Nanobody design against the archaeal signal recognition particle 54 kDa protein

The target is the signal recognition particle 54 kDa protein from Archaea, possibly a single domain of it.

Target sequence: MVKDDQLEQQEERMERWRYVIQSMTKEEKADPDIINASRVKRIARGSGWPEHEVKELLKAYKNSKTMMKASKGRQLQGMLRKMGL

Starting nanobody (VHH) binder, numbered sequentially rather than by an antibody scheme: QVQLQESGGGLVQAGGSLRLSCAASGSISLGGLSGWYRQAPGKEREFVAAIDYRGDIAYADSVKGRFTISRDNAKNTVYLQMNSLKPEDTAVYYCAVLSLRKPPDLYWGQGTQVTVSS

The two are predicted to dock like this:
């Protein structure tokens, strides 16, 4: 019961994150550290989601990049992409 | 407050087995991505295994067929069963959890030493 609610919430969050990522530039996707407050506002406007959702994605996105640094090849890349990252 | 607690490391002879555990406490959810990394002396930290919220699993090539990751959601714990251990597996093993819930964050355990003697 609790796990079903958690899975549904995850799937809804991943959909929001897909829109946020689609609103990021190629440079922002490659190097999210360049995303300042002004860029957060633009991304929020373009994605249709509030700034706090953009900030949550950016934190998760940056953390996924950290996990990827320790990976040789693409073992995690597909898994993270399926999570919306 | 929020913490990953690793256990199960130690000294074992080559060919032996160990089982690592990582118990997540507090509000950490294993509903994102959970995994194991390791760092040998003089080397960079490297990926070992991960399991995501769907149950999909990935392994580093160097451990495929010997290591098995699993998760017990009721105990909020992830495991790494390590069989056919080699001296090259000697490292500090770290649990990592990428939580996608509030707060979304990347958590690391303190590490547990695994030493495989020849």
């Amino acid at each position: 019961m609790v796990k079903d609610d958690q899975l549904e919430q995850q799937e809804e969050r991943m959909e929001r994150w897909r829109y946020v990522i689609q609103s990021m530039t190629k440079e922002e996707k490659a190097d999210p550290d360049i995303i300042n407050a002004s860029r957060v506002k633009r991304i929020a406007r373009g994605s249709g989601w509030p700034e706090h959702e953009v900030k949550e994605l950016l934190k998760a996105y940056k953390n996924s990049k950290t996990m990827m640094k320790a990976s040789k090849g693409r073992q995690l890349q597909g898994m993270l992409r399926k999570m919306g990252l | 407050q929020v913490q990953l607690q690793e256990s199960g490391g130690g000294l074992v002879q080559a060919g032996g087995s160990l089982r690592l555990s990582c118990a997540a406490s507090g509000s950490i959810s294993l509903g994102g991505l959970s995994g194991w990394y390791r760092q040998a002396p003089g080397k960079e930290r490297e990926f070992v295994a991960a399991i995501d919220y769907r149950g999909d699993i990935a392994y580093a090539d160097s451990v495929k067929g010997r290591f098995t990751i699993s998760r017990d959601n009721a105990k909020n714990t992830v495991y790494l069963q390590m069989n056919s251990l080699k001296p090259e597996d000697t490292a500090v093993y770290y649990c990592a959890v990428l939580s996608l819930r509030k707060p979304p964050d990347l958590y690391w355990g303190q590490g547990t030493q695994v030493t495989v003697s020849s």

All structures and changes in binding described here are computed predictions, not measurements.

Step 1. Our model suggests that L33R+D52E greatly hinders recognition of the target. In the starting design, L33 in the binder's CDR1 sits against target M67, M79, L80 and M83, and D52 in CDR2 rests on target M79. The variant has no reliable pose, so its contacts are unknown. Burying a charged arginine among methionines and a leucine is probably costly, though the two swaps are not tested separately. The starting design remains the running best.

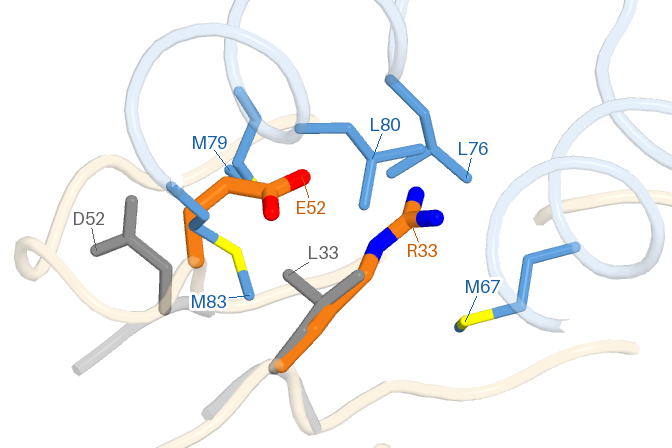
L33R+D52E laid onto the earlier pose near target M67, M79, L80 and M83, with old side chains in gray, new ones in orange and target residues in blue. These views use one predicted model apiece and draw its polar contacts as dashes; the description keeps to bonds found in a majority of the models.

Step 2. The L33Y+R54Y+L98A variant is predicted to bind the target less tightly than the running best. Before the swaps, binder R54 in CDR2 lies along target K82 and hydrogen-bonds to its backbone, while L98 in CDR3 covers target S64 and M67. No dependable arrangement emerges afterward. Tyrosine may be too bulky for the space that binder L33 fills, and alanine offers much less hydrophobic surface than leucine.

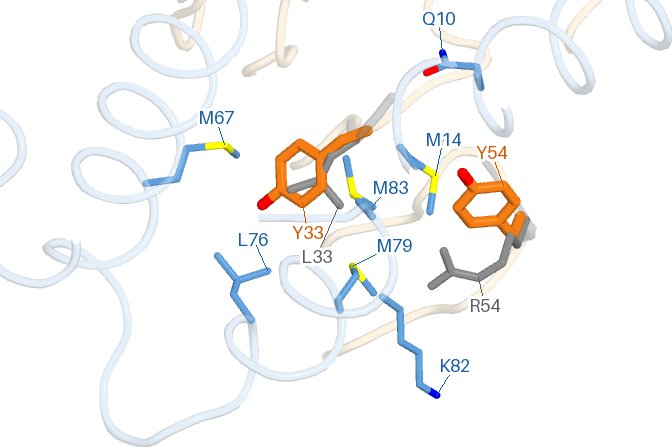
R54Y+L33Y superimposed on the earlier pose, with target M67, M79, K82 and M83.

Step 3. With L100Y+D105Q, predicted binding suffers badly. Both swaps are in CDR3, where L100 contacts target Q10, W17 and M83 and makes a backbone hydrogen bond to target R13, and D105 forms a salt bridge with target K59. The variant cannot be placed with confidence. Neutral glutamine cannot keep a salt bridge, and tyrosine may fit the leucine's site poorly, so either could contribute.

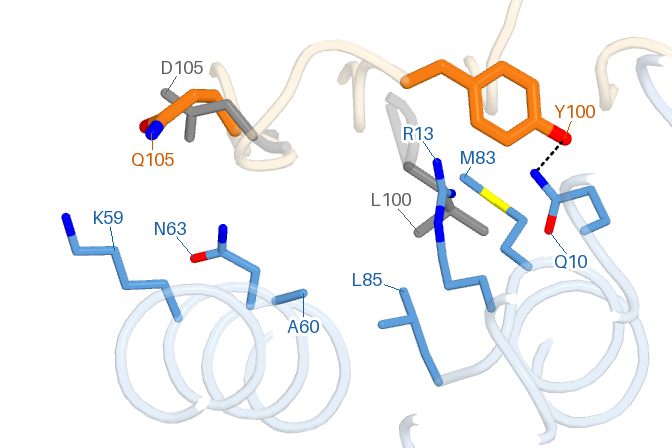
L100Y+D105Q with target Q10, R13, K59 and M83.

Step 4. Per the computation, L33Y+L106D appears to compromise binding. Binder L106 in CDR3 lies against N63, T66 and M67 on a target helix, so both replaced leucines border target M67. The new pose is too uncertain to interpret. Aspartate is expensive to strip of water, and none of those three target residues offers it a positive charge, but the tyrosine may be responsible too.

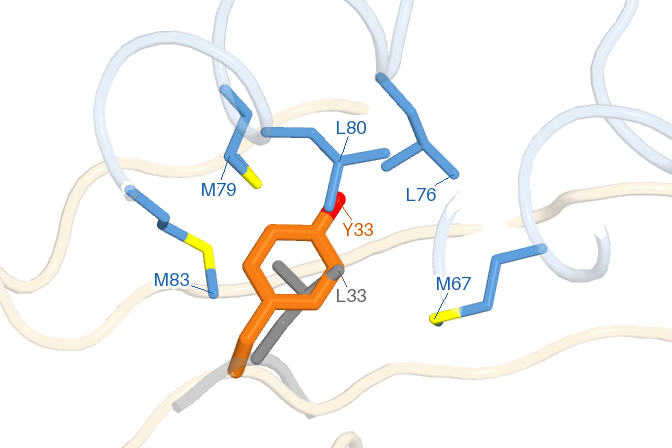
L33Y laid onto the earlier pose among target M67, L76, M79, L80 and M83.

Step 5. Against the target, the A50P+A96I+L98G variant is modelled as performing far worse than the running best. Binder A50 in CDR2 only grazes target L76 and M79, and A96 in CDR3 just reaches target M67. With no trustworthy pose for the variant, any explanation is tentative. Glycine removes the binder's L98 side chain altogether, while proline and isoleucine may disturb the nanobody's own fold.

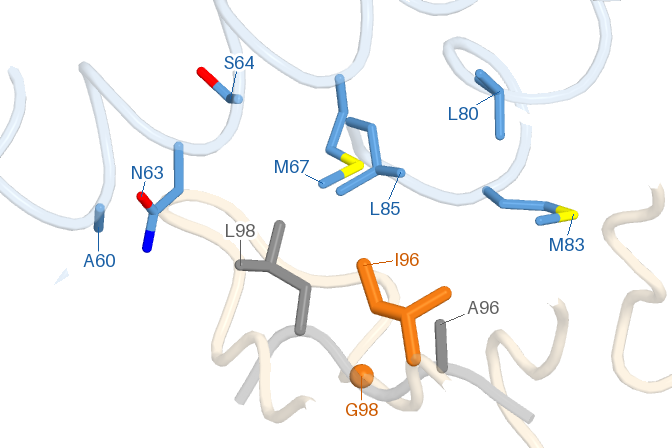
L98G+A96I with target N63, S64 and M67.

Step 6. There is reason to expect that I57F+L98I makes binding to the target weaker. Binder I57 in CDR2 has only a glancing contact with target M79, and the variant's placement is unresolved. Isoleucine matches leucine in size and hydrophobicity but branches closer to the backbone, so shape may matter at binder position 98. The added phenylalanine could equally explain the loss.

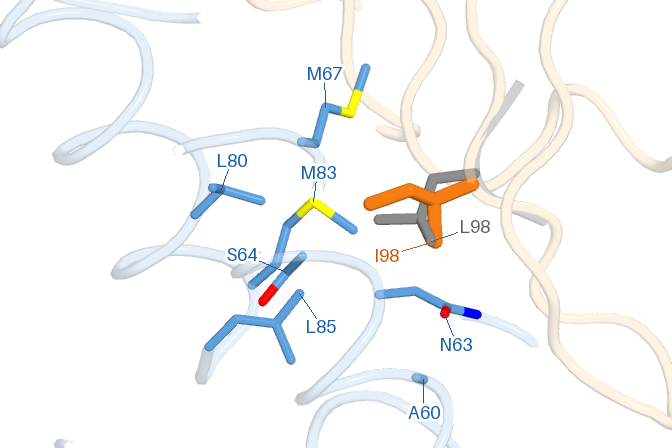
L98I beside target A60, N63, S64 and M67.

Step 7. Our model suggests that L33Q+P104K severely hinders recognition of the target. P104 in CDR3 rests against target E56, where a lysine could in principle form a salt bridge, but there is no credible pose to show one. Glutamine brings a polar amide to the hydrophobic patch around binder L33, which plausibly suits it no better than arginine or tyrosine.

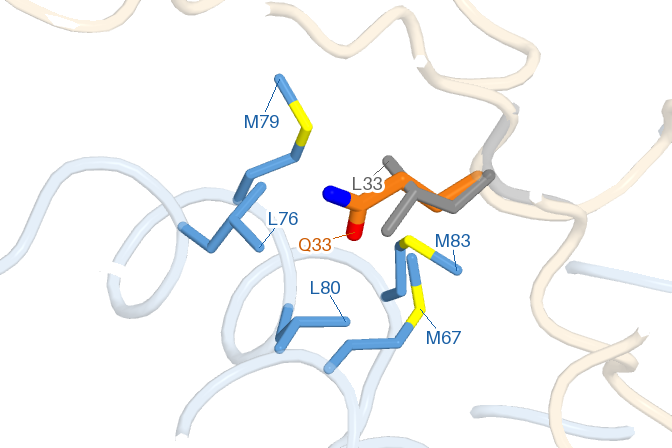
L33Q overlaid on the earlier pose, with target M67, M79, L80 and M83.

Step 8. The L100A+K102R variant is expected to bind less tightly than the running best. Binder K102 in CDR3 only skims target E56, and arginine keeps its charge. Alanine, however, removes most of the side chain that binder L100 presents to target Q10, W17 and M83. That makes it the likelier cause, although the variant's contacts cannot be established.

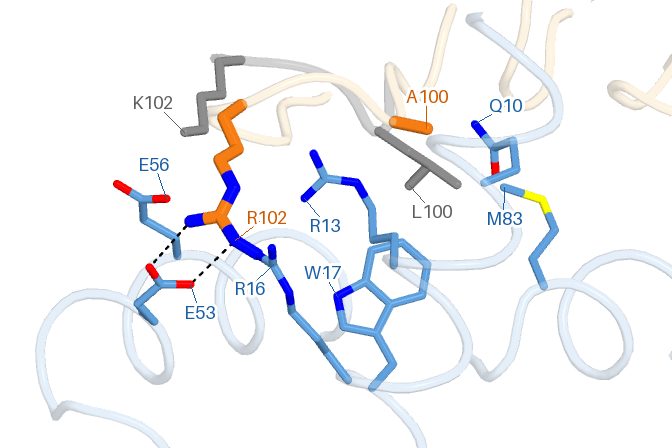
L100A+K102R with target Q10, R13, W17, E56 and M83.

Step 9. With L33Y+D56G, computed binding suffers heavily. Binder D56 in CDR2 makes only marginal contact with target M79 and K82, and the variant has no well-defined pose. Tyrosine at binder position 33 has now accompanied a loss alongside different swaps each time, which casts suspicion on it without isolating it. Glycine may add to the damage by loosening CDR2.

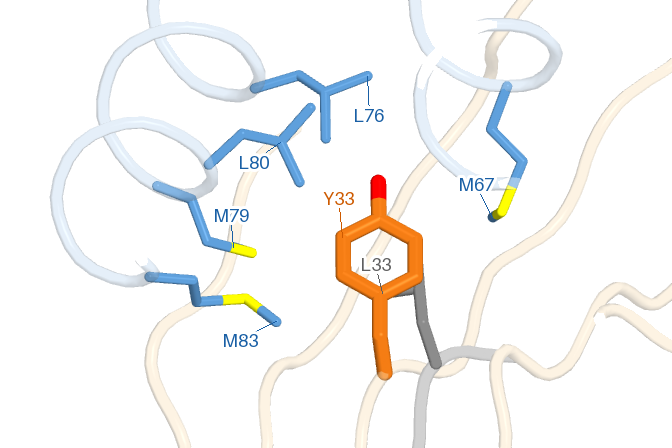
L33Y with target M67, L76, M79, L80 and M83.

Step 10. In the predictions, Y53W+L98N+P104E appears to compromise binding severely. Y53 in CDR2 lies against target L7, M14 and M83, and where the larger tryptophan would sit is unclear because the complex is not reliably modelled. Asparagine puts a polar group where binder L98 covers target M67, and glutamate at binder position 104 may repel target E56. Any of the three could be at fault.

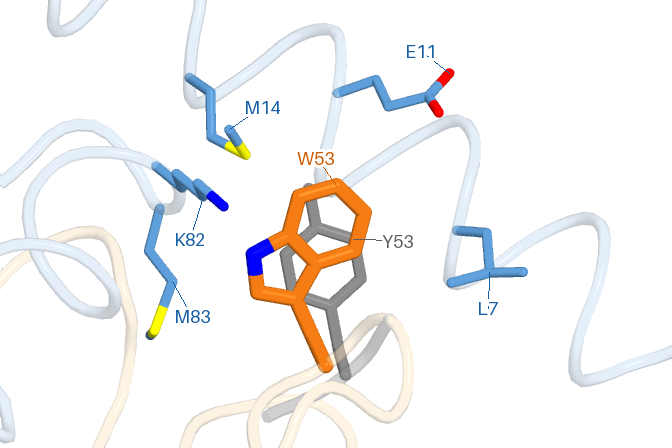
Y53W laid onto the earlier pose near target L7, E11, M14 and M83.

Step 11. Against the target, the L100I+R101I variant is predicted to perform about on par with the running best. Binder I100 keeps the leucine's contacts with target Q10, W17 and M83 and adds target M14, though the backbone hydrogen bond to target R13 disappears. Next to it in CDR3, R101 only brushes target Q6, Q9 and R13, whereas I101 leans on target Q10. Position 100 seems to tolerate another aliphatic side chain of the same size. Neither swap is carried forward.

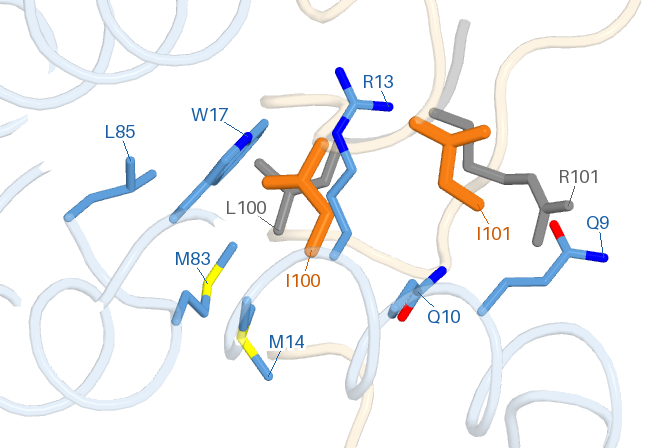
L100I+R101I with target Q10, R13, M14, W17 and M83.

Step 12. There is reason to expect that D52S+P104A makes binding to the target stronger. Binder S52 keeps the contact with target M79 without holding a charge against that nonpolar side chain. Where binder P104 simply rests on target E56, A104 makes backbone hydrogen bonds to target E56 and N63 and touches target A60. Replacing proline frees a backbone NH, but the variants carrying lysine or glutamate here lost ground, so a small, neutral side chain may matter as well. Elsewhere, binder R54 gains a salt bridge with target E11, and binder D105 loses its packing against target K59. Both swaps enter the running best, with their separate contributions unknown.

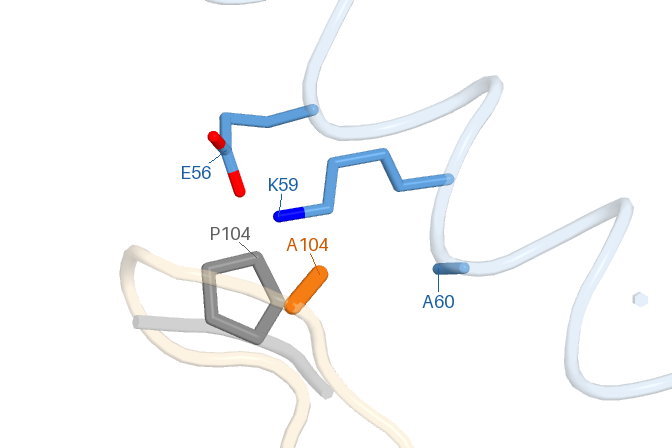
P104A with target E56, K59 and A60.

Step 13. Our model suggests that Y53H+A58V+P103G enhances recognition of the target. In the running best, binder Y53 touches target L7, Q10, E11, M14 and M83 and hydrogen-bonds to that E11. The smaller H53 retains just the hydrogen bond and the M14 contact. Also in CDR2, V58 adds target M79 to the alanine's contact with target Q75. In CDR3, P103 hardly reaches target E56 and K59, whereas G103, perhaps through its flexibility, makes a backbone hydrogen bond to the latter. The binder's framework also rearranges: F47 gives up its backbone bond with target A70 and its packing on target S71, R45 and F47 both pair backbone to backbone with S71, and binder E46 settles against it. All three swaps are carried forward.

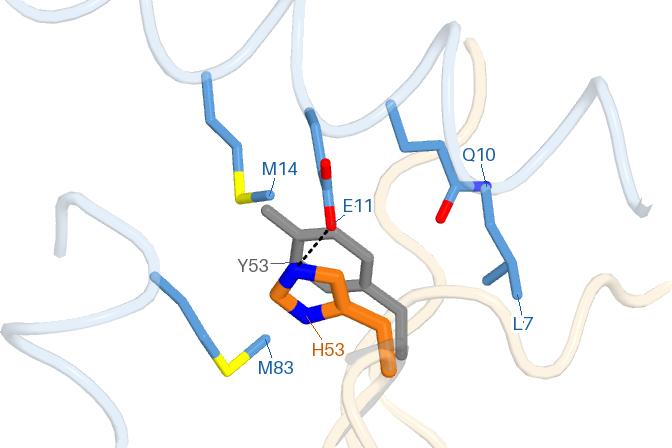
Y53H with target L7, Q10, E11, M14 and M83.

Step 14. The L30W+K102L variant is predicted to bind far less tightly than the running best. L30 in CDR1 has no consistent target contact, and W30 scarcely reaches target Q6, so its large ring finds little to cover. Binder position 102 trades a faint contact with target R13 for a leucine against the charged target E56. Although a few contacts appear elsewhere, including a backbone hydrogen bond from binder G31 to target Q10, both framework backbone bonds to target S71 vanish. Their loss may outweigh the gains.

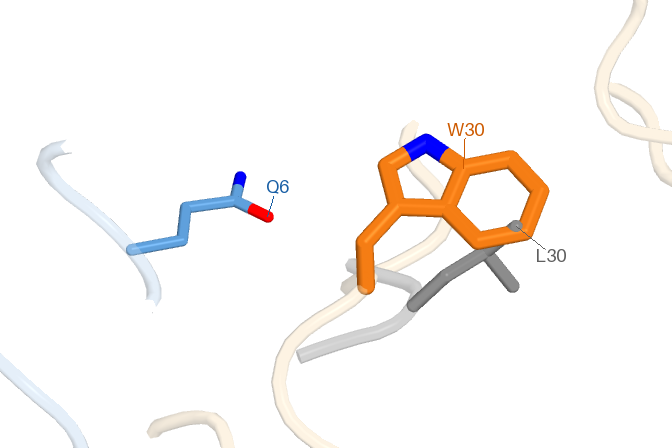
L30W with target Q6.

Step 15. With A50I+V58Y, modelled binding suffers. Both CDR2 side chains grow, and the nanobody shifts on the target. Binder I50 meets target M68 instead of lying near target L76 and M79, and binder Y58 meets target K82 instead of Q75 and M79. Binder G31 gains a backbone bond to target Q10, but binder L33 loses target M79 and L80, and binder Y37 loses target A70. The added bulk seems to push the binder partly off the hydrophobic patch.

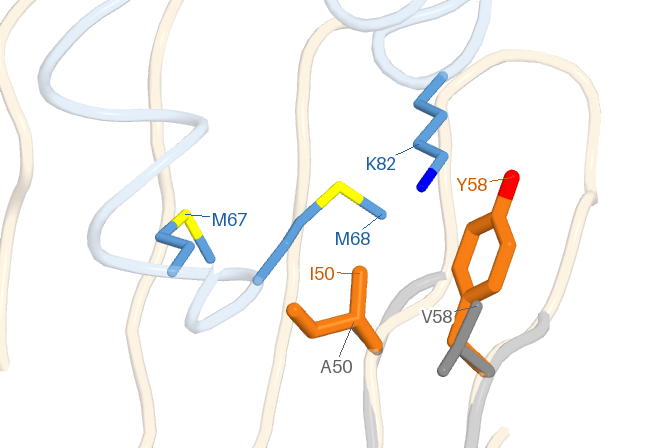
V58Y+A50I with target M67, M68 and K82, the old binder laid onto the new pose.

Step 16. Per the computation, G32S+A96K+L106I appears to compromise binding greatly. G32 in CDR1 lies at the edge of target M83, while binder A96 grazes target M67 and binder L106 rests firmly on it. The variant yields no convincing pose. A long, charged lysine near that methionine is a plausible problem, but so are the lost glycine flexibility and the altered branching at binder position 106.

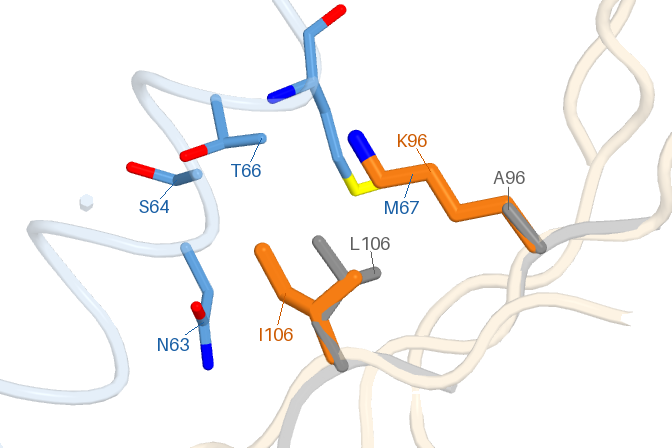
L106I+A96K superimposed on the earlier pose, with target N63, S64, T66 and M67.

Step 17. Against the target, the A96S+L100N variant is computed to perform far worse than the running best. Binder S96 touches target M67 as lightly as the alanine does. Binder N100 makes a backbone hydrogen bond to target R13 but loses the leucine's contact with target W17, suggesting that a polar amide is a poor partner for that aromatic ring. The framework again loses its backbone bonds to target S71, and binder F47 returns to pairing with target A70.

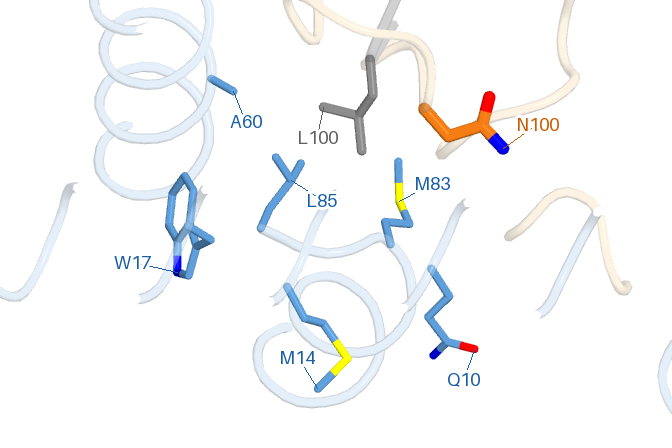
L100N with target Q10, M14, W17 and M83.

Step 18. There is reason to expect that R101S+K102P makes binding to the target stronger. In the running best, binder R101 makes a backbone hydrogen bond to target R13, which binder K102 only brushes. After the swaps, P102 takes over that bond and S101 lies against target Q9. Binder L100 gains a backbone bond to target Q10, binder A104 reaches target W17, and binder S29 meets target Q6. In exchange, binder L98 leaves target S64, and target K59 loses its bond to binder G103 and its contact with binder A104. Proline may hold CDR3 in a shape that suits the target helix, though its effect cannot be separated from the serine's. Both swaps are kept.

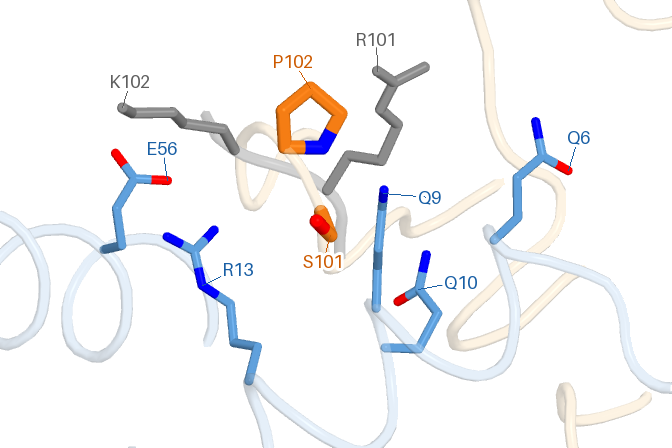
R101S+K102P with target Q6, Q9, Q10, R13 and E56.

Step 19. Our model suggests that G32H+L100T greatly hinders recognition of the target. Binder L100 sits against target M14, W17 and M83. The shorter, more polar T100 loses all three, keeping the backbone bond to target R13 and touching target Q10 without bonding to it. Binder H32 contacts target Q10, W17 and M83, far more than the glycine does, yet apparently cannot stand in for the leucine. Binder S29 also loses target Q6 and Q10. The running best is unchanged.

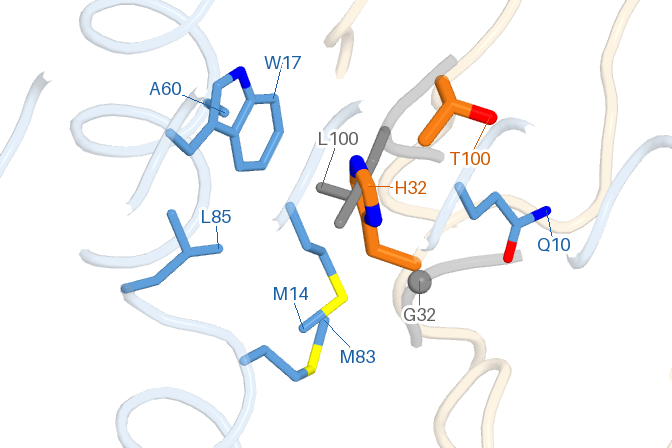
L100T+G32H with target Q10, M14, W17 and M83.

The best design overall comes from step 18. It carries D52S+Y53H+A58V+R101S+K102P+P103G+P104A, has a confidently modelled interface, and is predicted to bind far better than the starting design.

Final sequence: QVQLQESGGGLVQAGGSLRLSCAASGSISLGGLSGWYRQAPGKEREFVAAISHRGDIVYADSVKGRFTISRDNAKNTVYLQMNSLKPEDTAVYYCAVLSLSPGADLYWGQGTQVTVSS

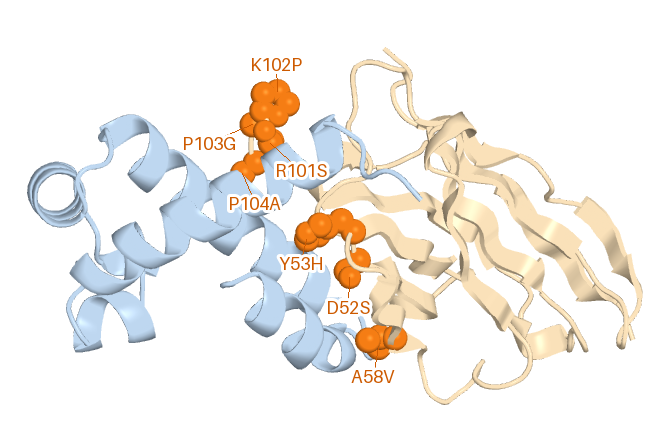
The whole final complex, with the target in pale blue, the binder in pale orange and the side chains that differ from the start as orange spheres.

For this target, the predictions favor a core of medium-sized aliphatic side chains on its methionine-rich surface. Binder L33 covers target M67, M79, L80 and M83, binder L98 and L106 share target M67, and binder L100 meets target M14, W17 and M83. Every variant that changes one of these leucines loses ground, except the one with isoleucine at position 100. Because swaps always come in groups, preferences at single positions are inferences.

Around that core, the predictions favor small, uncharged residues and backbone hydrogen bonds. In CDR2, that means S52 and V58 against target M79. In CDR3, it means S101, P102, G103 and A104, a stretch that bonds to target R13, E56 and N63. The polar anchors are binder H53 and R54 at target E11, binder D105 at target K59, and binder S29 at target Q10. The framework contributes too, with Y37 bonding to the backbone of target M67, R45 and F47 pairing with target S71, and E46 forming a salt bridge with target K72.

The predictions disfavor charged, polar, aromatic or very small replacements for the core leucines. They also argue against replacing binder G32, A50 or A96, and against adding large rings at binder positions 30 and 58.